The target is a 3-keto-5-aminohexanoate cleavage enzyme from Mesorhizobium, possibly just one domain of it. The site comprises two strands, each flanked by a helix with exposed hydrophobic side chains.

Target sequence: MLRILIEISEQELDEAFAVSDGIAAVLDRAGMRRAILLHGSDATVWPFVHRAAERHWSTRVGLEDGKALPDGTTASGNAALTAAAVAIFRAGR

Starting binder, an 88-residue minibinder: SDPDELVVQPPGAPYIRFTFSSREDREAVLRTVGEELESPVADEPPARPRGFDAARLRRLIRGENYRVTVRPDPDDPNTVRLRVSRKR

In silico complex, binder last:
Amino acid sequence: MLRILIEISEQELDEAFAVSDGIAAVLDRAGMRRAILLHGSDATVWPFVHRAAERHWSTRVGLEDGKALPDGTTASGNAALTAAAVAIFRAGR
Amino acid sequence: SDPDELVVQPPGAPYIRFTFSSREDREAVLRTVGEELESPVADEPPARPRGFDAARLRRLIRGENYRVTVRPDPDDPNTVRLRVSRKR
């Protein structure tokens, strides 16, 4: 299965969303929407999880990308990060 | 391949991929996420975009406002990494 892991360099959210939405639109026009995996880092971790849930894209979280939970507290480990990401996806149904 | 990864597809949503630092963390999450979802990891949809071509992608976006680096993932032949930034 082909996957396109998108890493956005921008850390300012307005800029990061403009770039991520823009490149995703190009991929969508090319028929590659199902392959999109939007991957955040530092400031974009949770905003990109929310965007992926809203847009029905895949996403990825891990301690290497950032240790903070959505409420700003430090995650105890990858399990807490993953549970938070799944909860966001479930709520977006 | 990597025990540090879980793929989950909540009902009506695309796949979500998670990375773990250890197998113990992965197992702990599976107990929590699987019970909460009642739908453990599922296979991805059968439709896949075969024929992905880095040159094709660069051509599609070269007139756009983006600088894109396309690289194969050294650990997964089915993953292509796109590093994207706005053109200057």

The binder's strand 2 pairs with the target strand around T59 and V61, and its strand 4 with the target stretch from R3 to S9. Binder helix 1 lies near target T82 and V86, and helix 2 near target I23 and V26. Every structure here is predicted, and every verdict on binding is computed from those structures rather than measured. Each step mutates the incumbent, the best design so far.

## Step 1

The mutations are A13->V/T19->L. Binder loop residue A13 grazes target F89, and T19, in strand 2, shares backbone hydrogen bonds with target V61. The pair is predicted to weaken binding, so the start remains the incumbent.

V13 now rests against target F89 and L19 against target R60, but the pairing with V61 disappears. The added hydrophobic contact may not repay a disturbed strand edge.

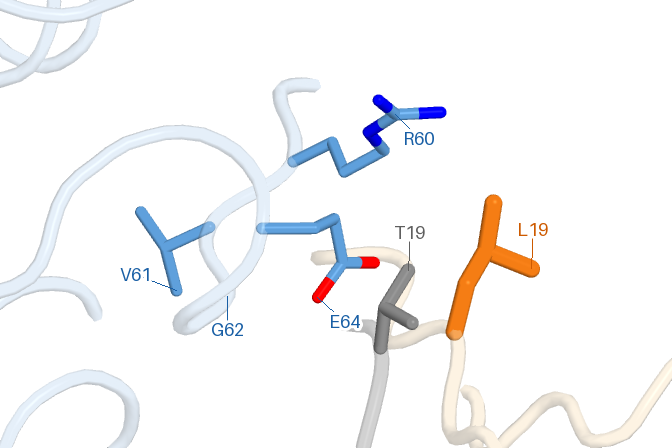
T19->L beside target R60, V61, G62 and E64, with the old side chain gray, the new one orange and target residues blue. Throughout, dashed lines are the polar contacts of just the one model drawn; the text goes by what most predictions agree on, which may be fewer bonds.

## Step 2

In F18->Y/E36->F, binder F18 of strand 2 starts among target V61, T82, A85 and V86, while E36 of helix 1 has a backbone hydrogen bond to target R90. Against the incumbent, the computed result is worse.

Y18 retains only target T82, and F36 trades the R90 bond for contact with V86. A hydroxyl probably suits this largely nonpolar pocket poorly, though either mutation could be responsible.

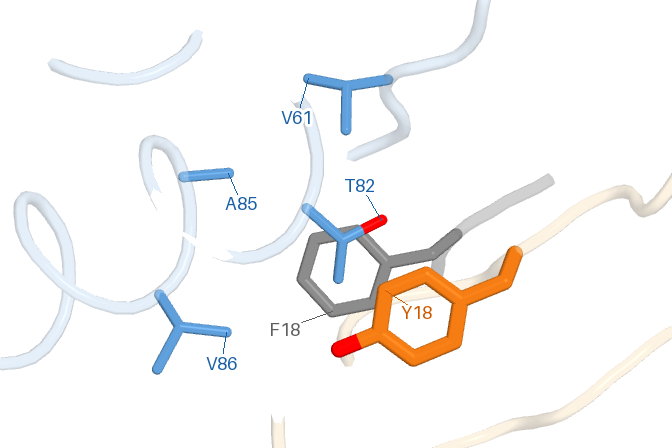
F18->Y with target V61, T82, A85 and V86.

## Step 3

E36->A/Y66->W changes the binder's R90 partner along with Y66, which lies in strand 3 against target V19 and G22. With these, the binder is expected to bind far less avidly.

The complex cannot be modelled reliably, leaving no contacts to read. Tryptophan may be too bulky against the target helix, but it is not tested alone.

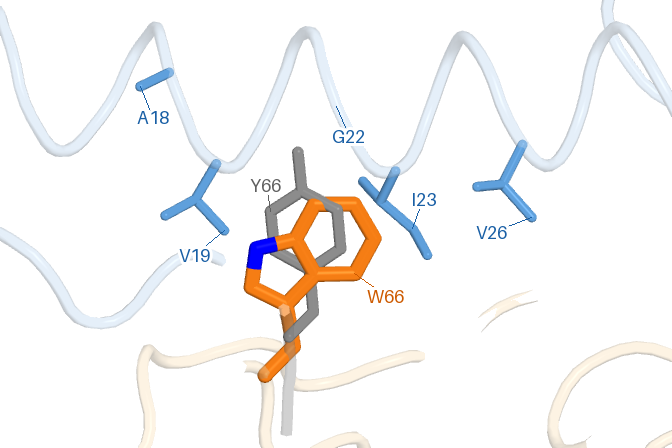
Y66->W with target A18, V19, G22, I23 and V26.

## Step 4

R81->E/R83->L alters strand 4. Binder R81 forms a salt bridge with target E7 and sits near the like-charged target R60, while R83 brushes target E7 and S9. The mutations make predicted binding much worse.

No trustworthy placement emerges. Removing both positive charges and adding an acid beside target E7 plausibly turns attraction into repulsion.

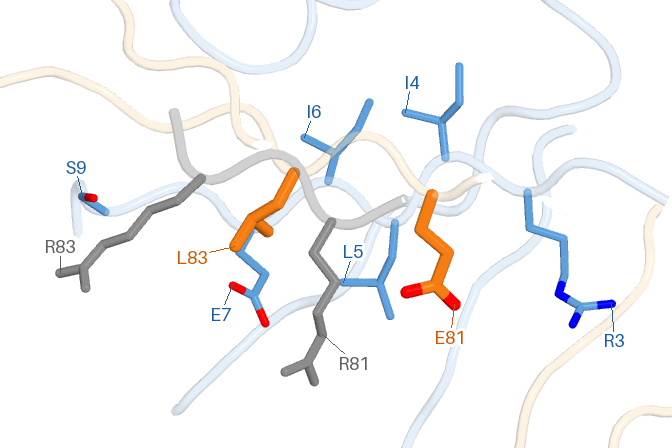
R81->E/R83->L laid onto the earlier pose, with target R3 through E7 and S9.

## Step 5

Next is T19->S/R62->E/N78->G. Binder T19 pairs with target V61 and loop residue N78 with target R3, both through the backbone; R62, in helix 2, has no lasting target partner. The computed comparison comes out better, and this becomes the incumbent.

S19 extends the pairing to target L63, G78 keeps the R3 bond, and E62 stays uninvolved. Binder R83 also gains a salt bridge to target E7. A smaller side chain at 19 may let the strands close further, though the mutations share the credit.

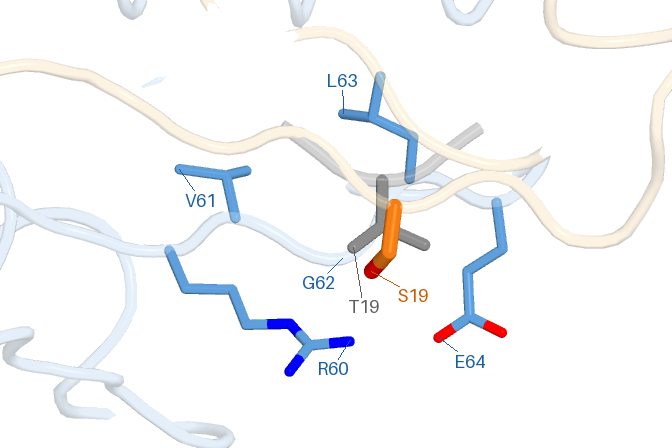
T19->S with target R60 through E64.

## Step 6

In E5->Q/G51->P, binder E5 of strand 1 begins in a salt bridge with target R60, and loop residue G51 is not engaged. The model suggests more avid binding, so both are carried forward.

Neither new residue holds on to the target. Elsewhere, binder L37 reaches target T82 and E44 bridges to target R3, while G78 loses its R3 bond. The R60 bridge from position 5 appears dispensable, and proline may stiffen the loop.

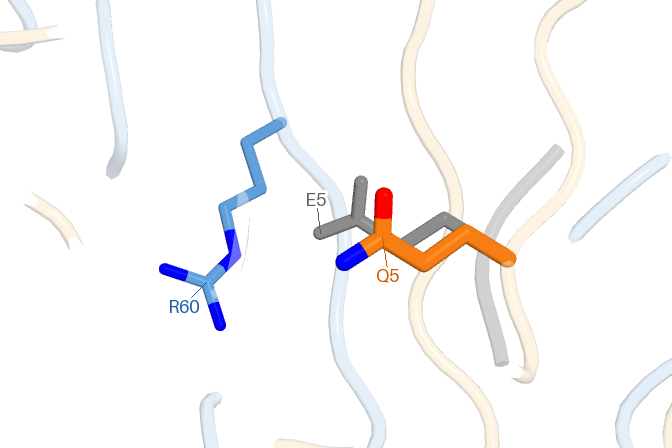
E5->Q with target R60.

## Step 7

D2->P/G34->R changes a residue near the binder's N-terminus and another in helix 1, neither in regular contact with the target. The pair improves predicted binding and joins the incumbent.

Both positions remain outside the interface, yet binder V29 gains target L63, L37 gains target A83, and E38 gains a backbone hydrogen bond to target R90. Replacing glycine could steady helix 1, but the contacts do not establish a cause.

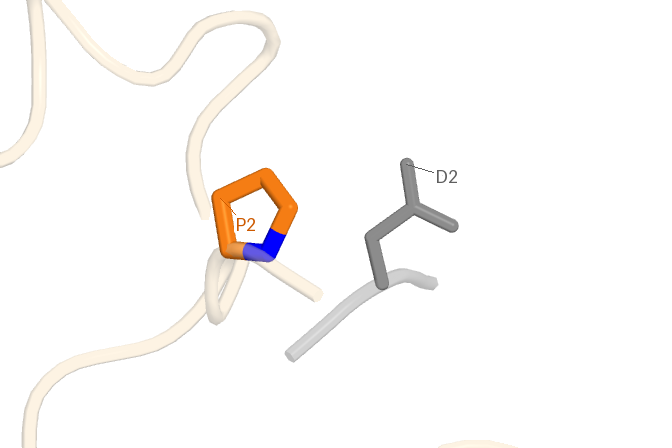
D2->P, with the old binder laid onto the new pose and no target residue near enough to draw.

## Step 8

For S19->W/R86->K, binder S19 starts paired with target V61 and L63, and R86 of strand 4 has a backbone hydrogen bond to target E10. Relative to the incumbent, the prediction is far worse.

K86 preserves its bond. W19 loses the pairing and only skims target L5, R60 and V61, while binder F18 loses target L63. Together with the leucine and serine variants, this suggests that position 19 has little room.

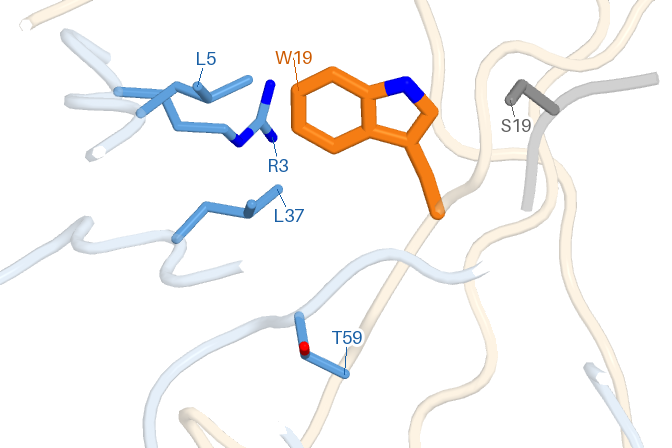
S19->W, with the old binder laid onto the new pose, and target R3, L5, L37 and T59.

## Step 9

The mutations are P10->M/F20->Y/V33->L. Binder loop residues P10 and F20 respectively graze target F89 and R90 and rest on target L63; V33, in helix 1, just reaches target T82. The binder is expected to bind much as before, and the incumbent stands.

L33 settles against target T82, but Y20 gives up L63 for a faint touch on target N78, and M10 stays marginal. Gains and losses may cancel.

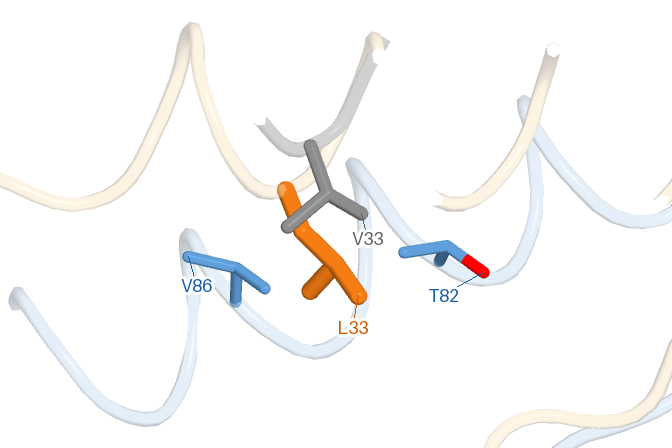
V33->L with target T82 and V86.

## Step 10

P10->M/E36->L/E64->D revisits the binder's peripheral P10 and its E36, which by now has no persistent partner. E64, in helix 2, lies against target V26 and forms a salt bridge with target R29. The set makes modelled binding much worse.

M10 meets target F89, and L36 meets target A83, V86 and R90, but D64 loses both partners. Aspartate keeps the charge yet is probably too short. The change at 36 may also contribute.

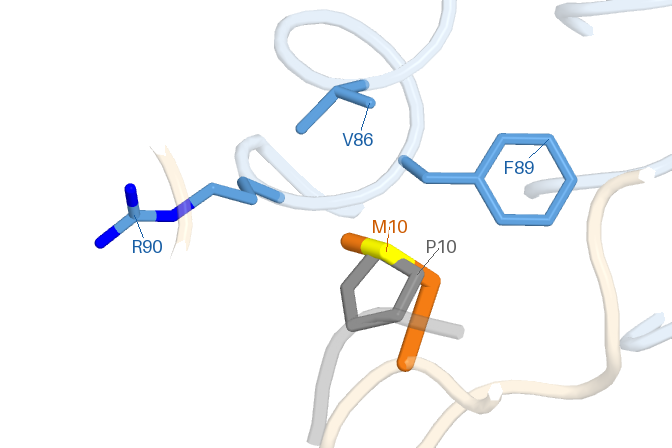
P10->M with target V86, F89 and R90.

## Step 11

In L6->I/V80->A, binder L6 of strand 1 is outside the interface. V80, in strand 4, contacts target L2 and pairs with the backbone of target R3 and L5. The computed outcome is far below the incumbent.

A80 keeps the pairing but loses L2, I6 stays uninvolved, and binder F18 and S19 both lose target L63. Alanine favors strands less than valine does, so the binder's sheet may be less well supported.

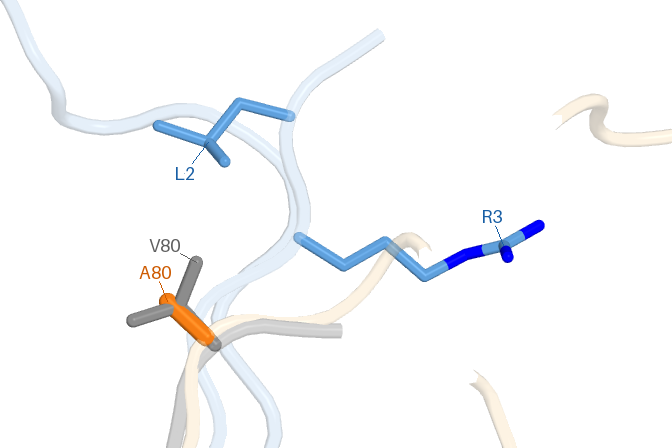
V80->A with target L2 and R3.

## Step 12

L57->K/E64->Q alters helix 2, where binder L57 touches target M32 and E64 engages target V26 and R29. With these, the binder is predicted to bind far less avidly.

The model finds no dependable arrangement. Lysine brings charge to a hydrophobic patch and glutamine cannot form the R29 salt bridge; either could explain the drop.

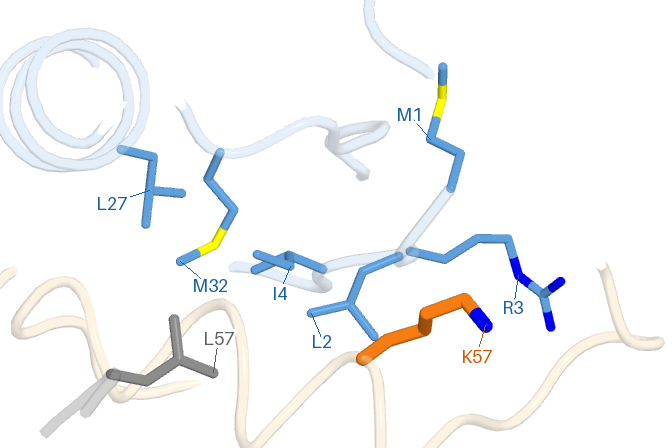
L57->K laid onto the earlier pose, with target M1 through I4, L27 and M32.

## Step 13

For V7->P/E36->L/S39->N, binder V7 in strand 1 and E36 have no stable target contacts, and loop residue S39 lightly touches target V86 and R90. The mutations greatly weaken predicted binding.

The binder's position is too uncertain to interpret. Proline removes a backbone NH and may disrupt strand 1. Every variant replacing E36 has also fared worse, though always alongside other mutations.

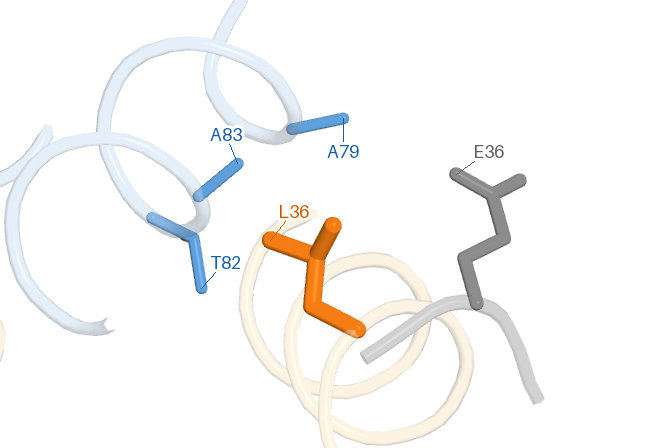
E36->L laid onto the earlier pose, with target A79, T82 and A83.

## Step 14

A47->R/V80->A combines a free binder loop position with the valine that meets target L2, R3 and L5. Set against the incumbent, the prediction is worse.

R47 lands near target R3, a likely repulsion. A80 keeps both its pairing and L2 this time, so losing L2 cannot explain both alanine variants. Weaker strand support would fit both.

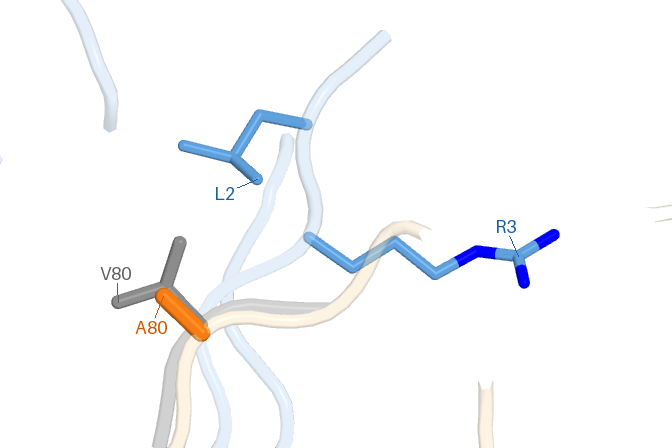
V80->A with target L2 and R3.

## Step 15

In L37->F/V84->A, binder L37 of helix 1 contacts target T82, A83, V86 and R90. V84, in strand 4, pairs with target E7 and S9 and rests against target V19 and I23. The model points to less avid binding.

F37 keeps only target A83 and R90, while A84 retains the pairing but loses V19 and I23. Both seem to fit less well, one by shape and the other by size.

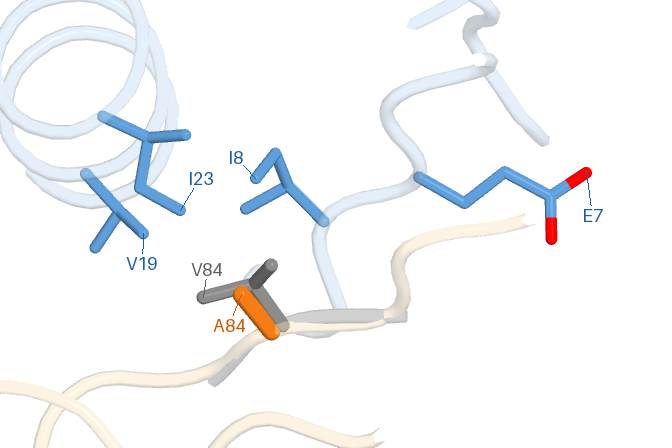
V84->A with target E7, I8, V19 and I23.

## Step 16

The mutations are G12->L/Y15->P. Binder loop residue G12 has a backbone hydrogen bond to target R93. Y15, in strand 2, contacts target L37 and S58 and pairs with target T59. They make predicted binding much worse.

L12 loses R93, and P15 keeps only a backbone bond to S58. Proline lacks both the aromatic ring and a backbone NH, so it probably frays the strand pairing.

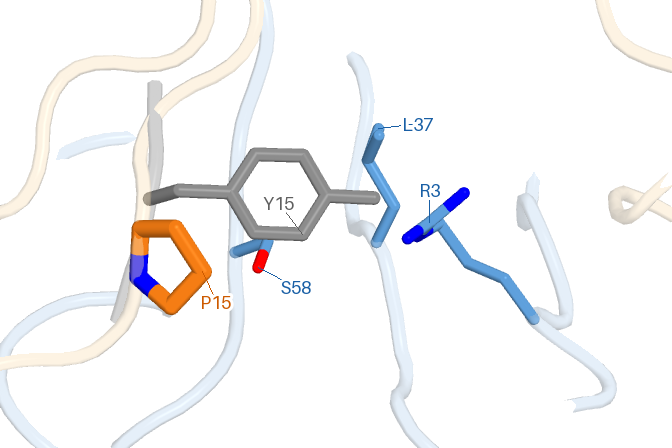
Y15->P with target R3, L37 and S58.

## The best design

The incumbent from step 7 is best overall, carrying D2->P/E5->Q/T19->S/G34->R/G51->P/R62->E/N78->G. It is predicted to bind far better than the start, with a confidently modelled interface.

Final sequence: SPPDQLVVQPPGAPYIRFSFSSREDREAVLRTVREELESPVADEPPARPRPFDAARLRRLIEGENYRVTVRPDPDDPGTVRLRVSRKR

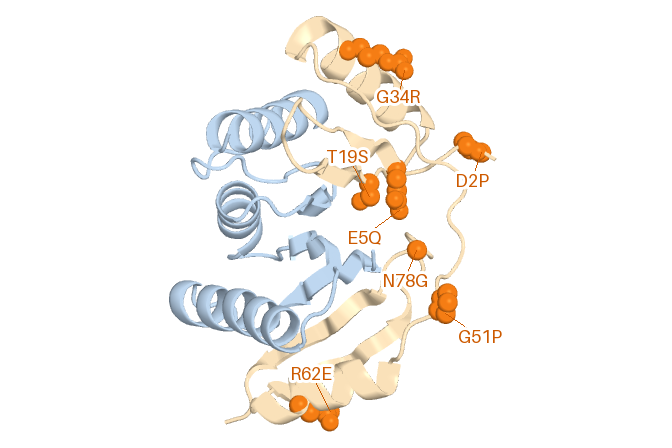
The whole final complex, target pale blue and binder pale orange, with side chains that differ from the start as orange spheres.

## What the target wants

Mutations were always combined, so preferences at single positions are inferences. The predictions favor intact backbone pairing along both target strands, through binder residues 15 to 19 and 80 to 84, with a small serine at 19 and valines at 80 and 84.

They also favor well-fitted hydrophobic side chains: binder F18 and L37 against the target helix around T82, Y66 and V84 against target V19 and I23, and L57 against target M32. For charge, they favor a full-length glutamate at 64 for target R29 and arginines at 81 and 83 near target E7. Proline in loops and replacement of a helical glycine accompany predicted gains away from the interface.

The predictions argue against proline in strands, bulk at 19, trimming the strand 4 valines, an acid beside target E7, and added positive charge near target R3 or M32. Hydrophobic replacements of binder E36 appear only in variants that fare worse, even when they make new contacts.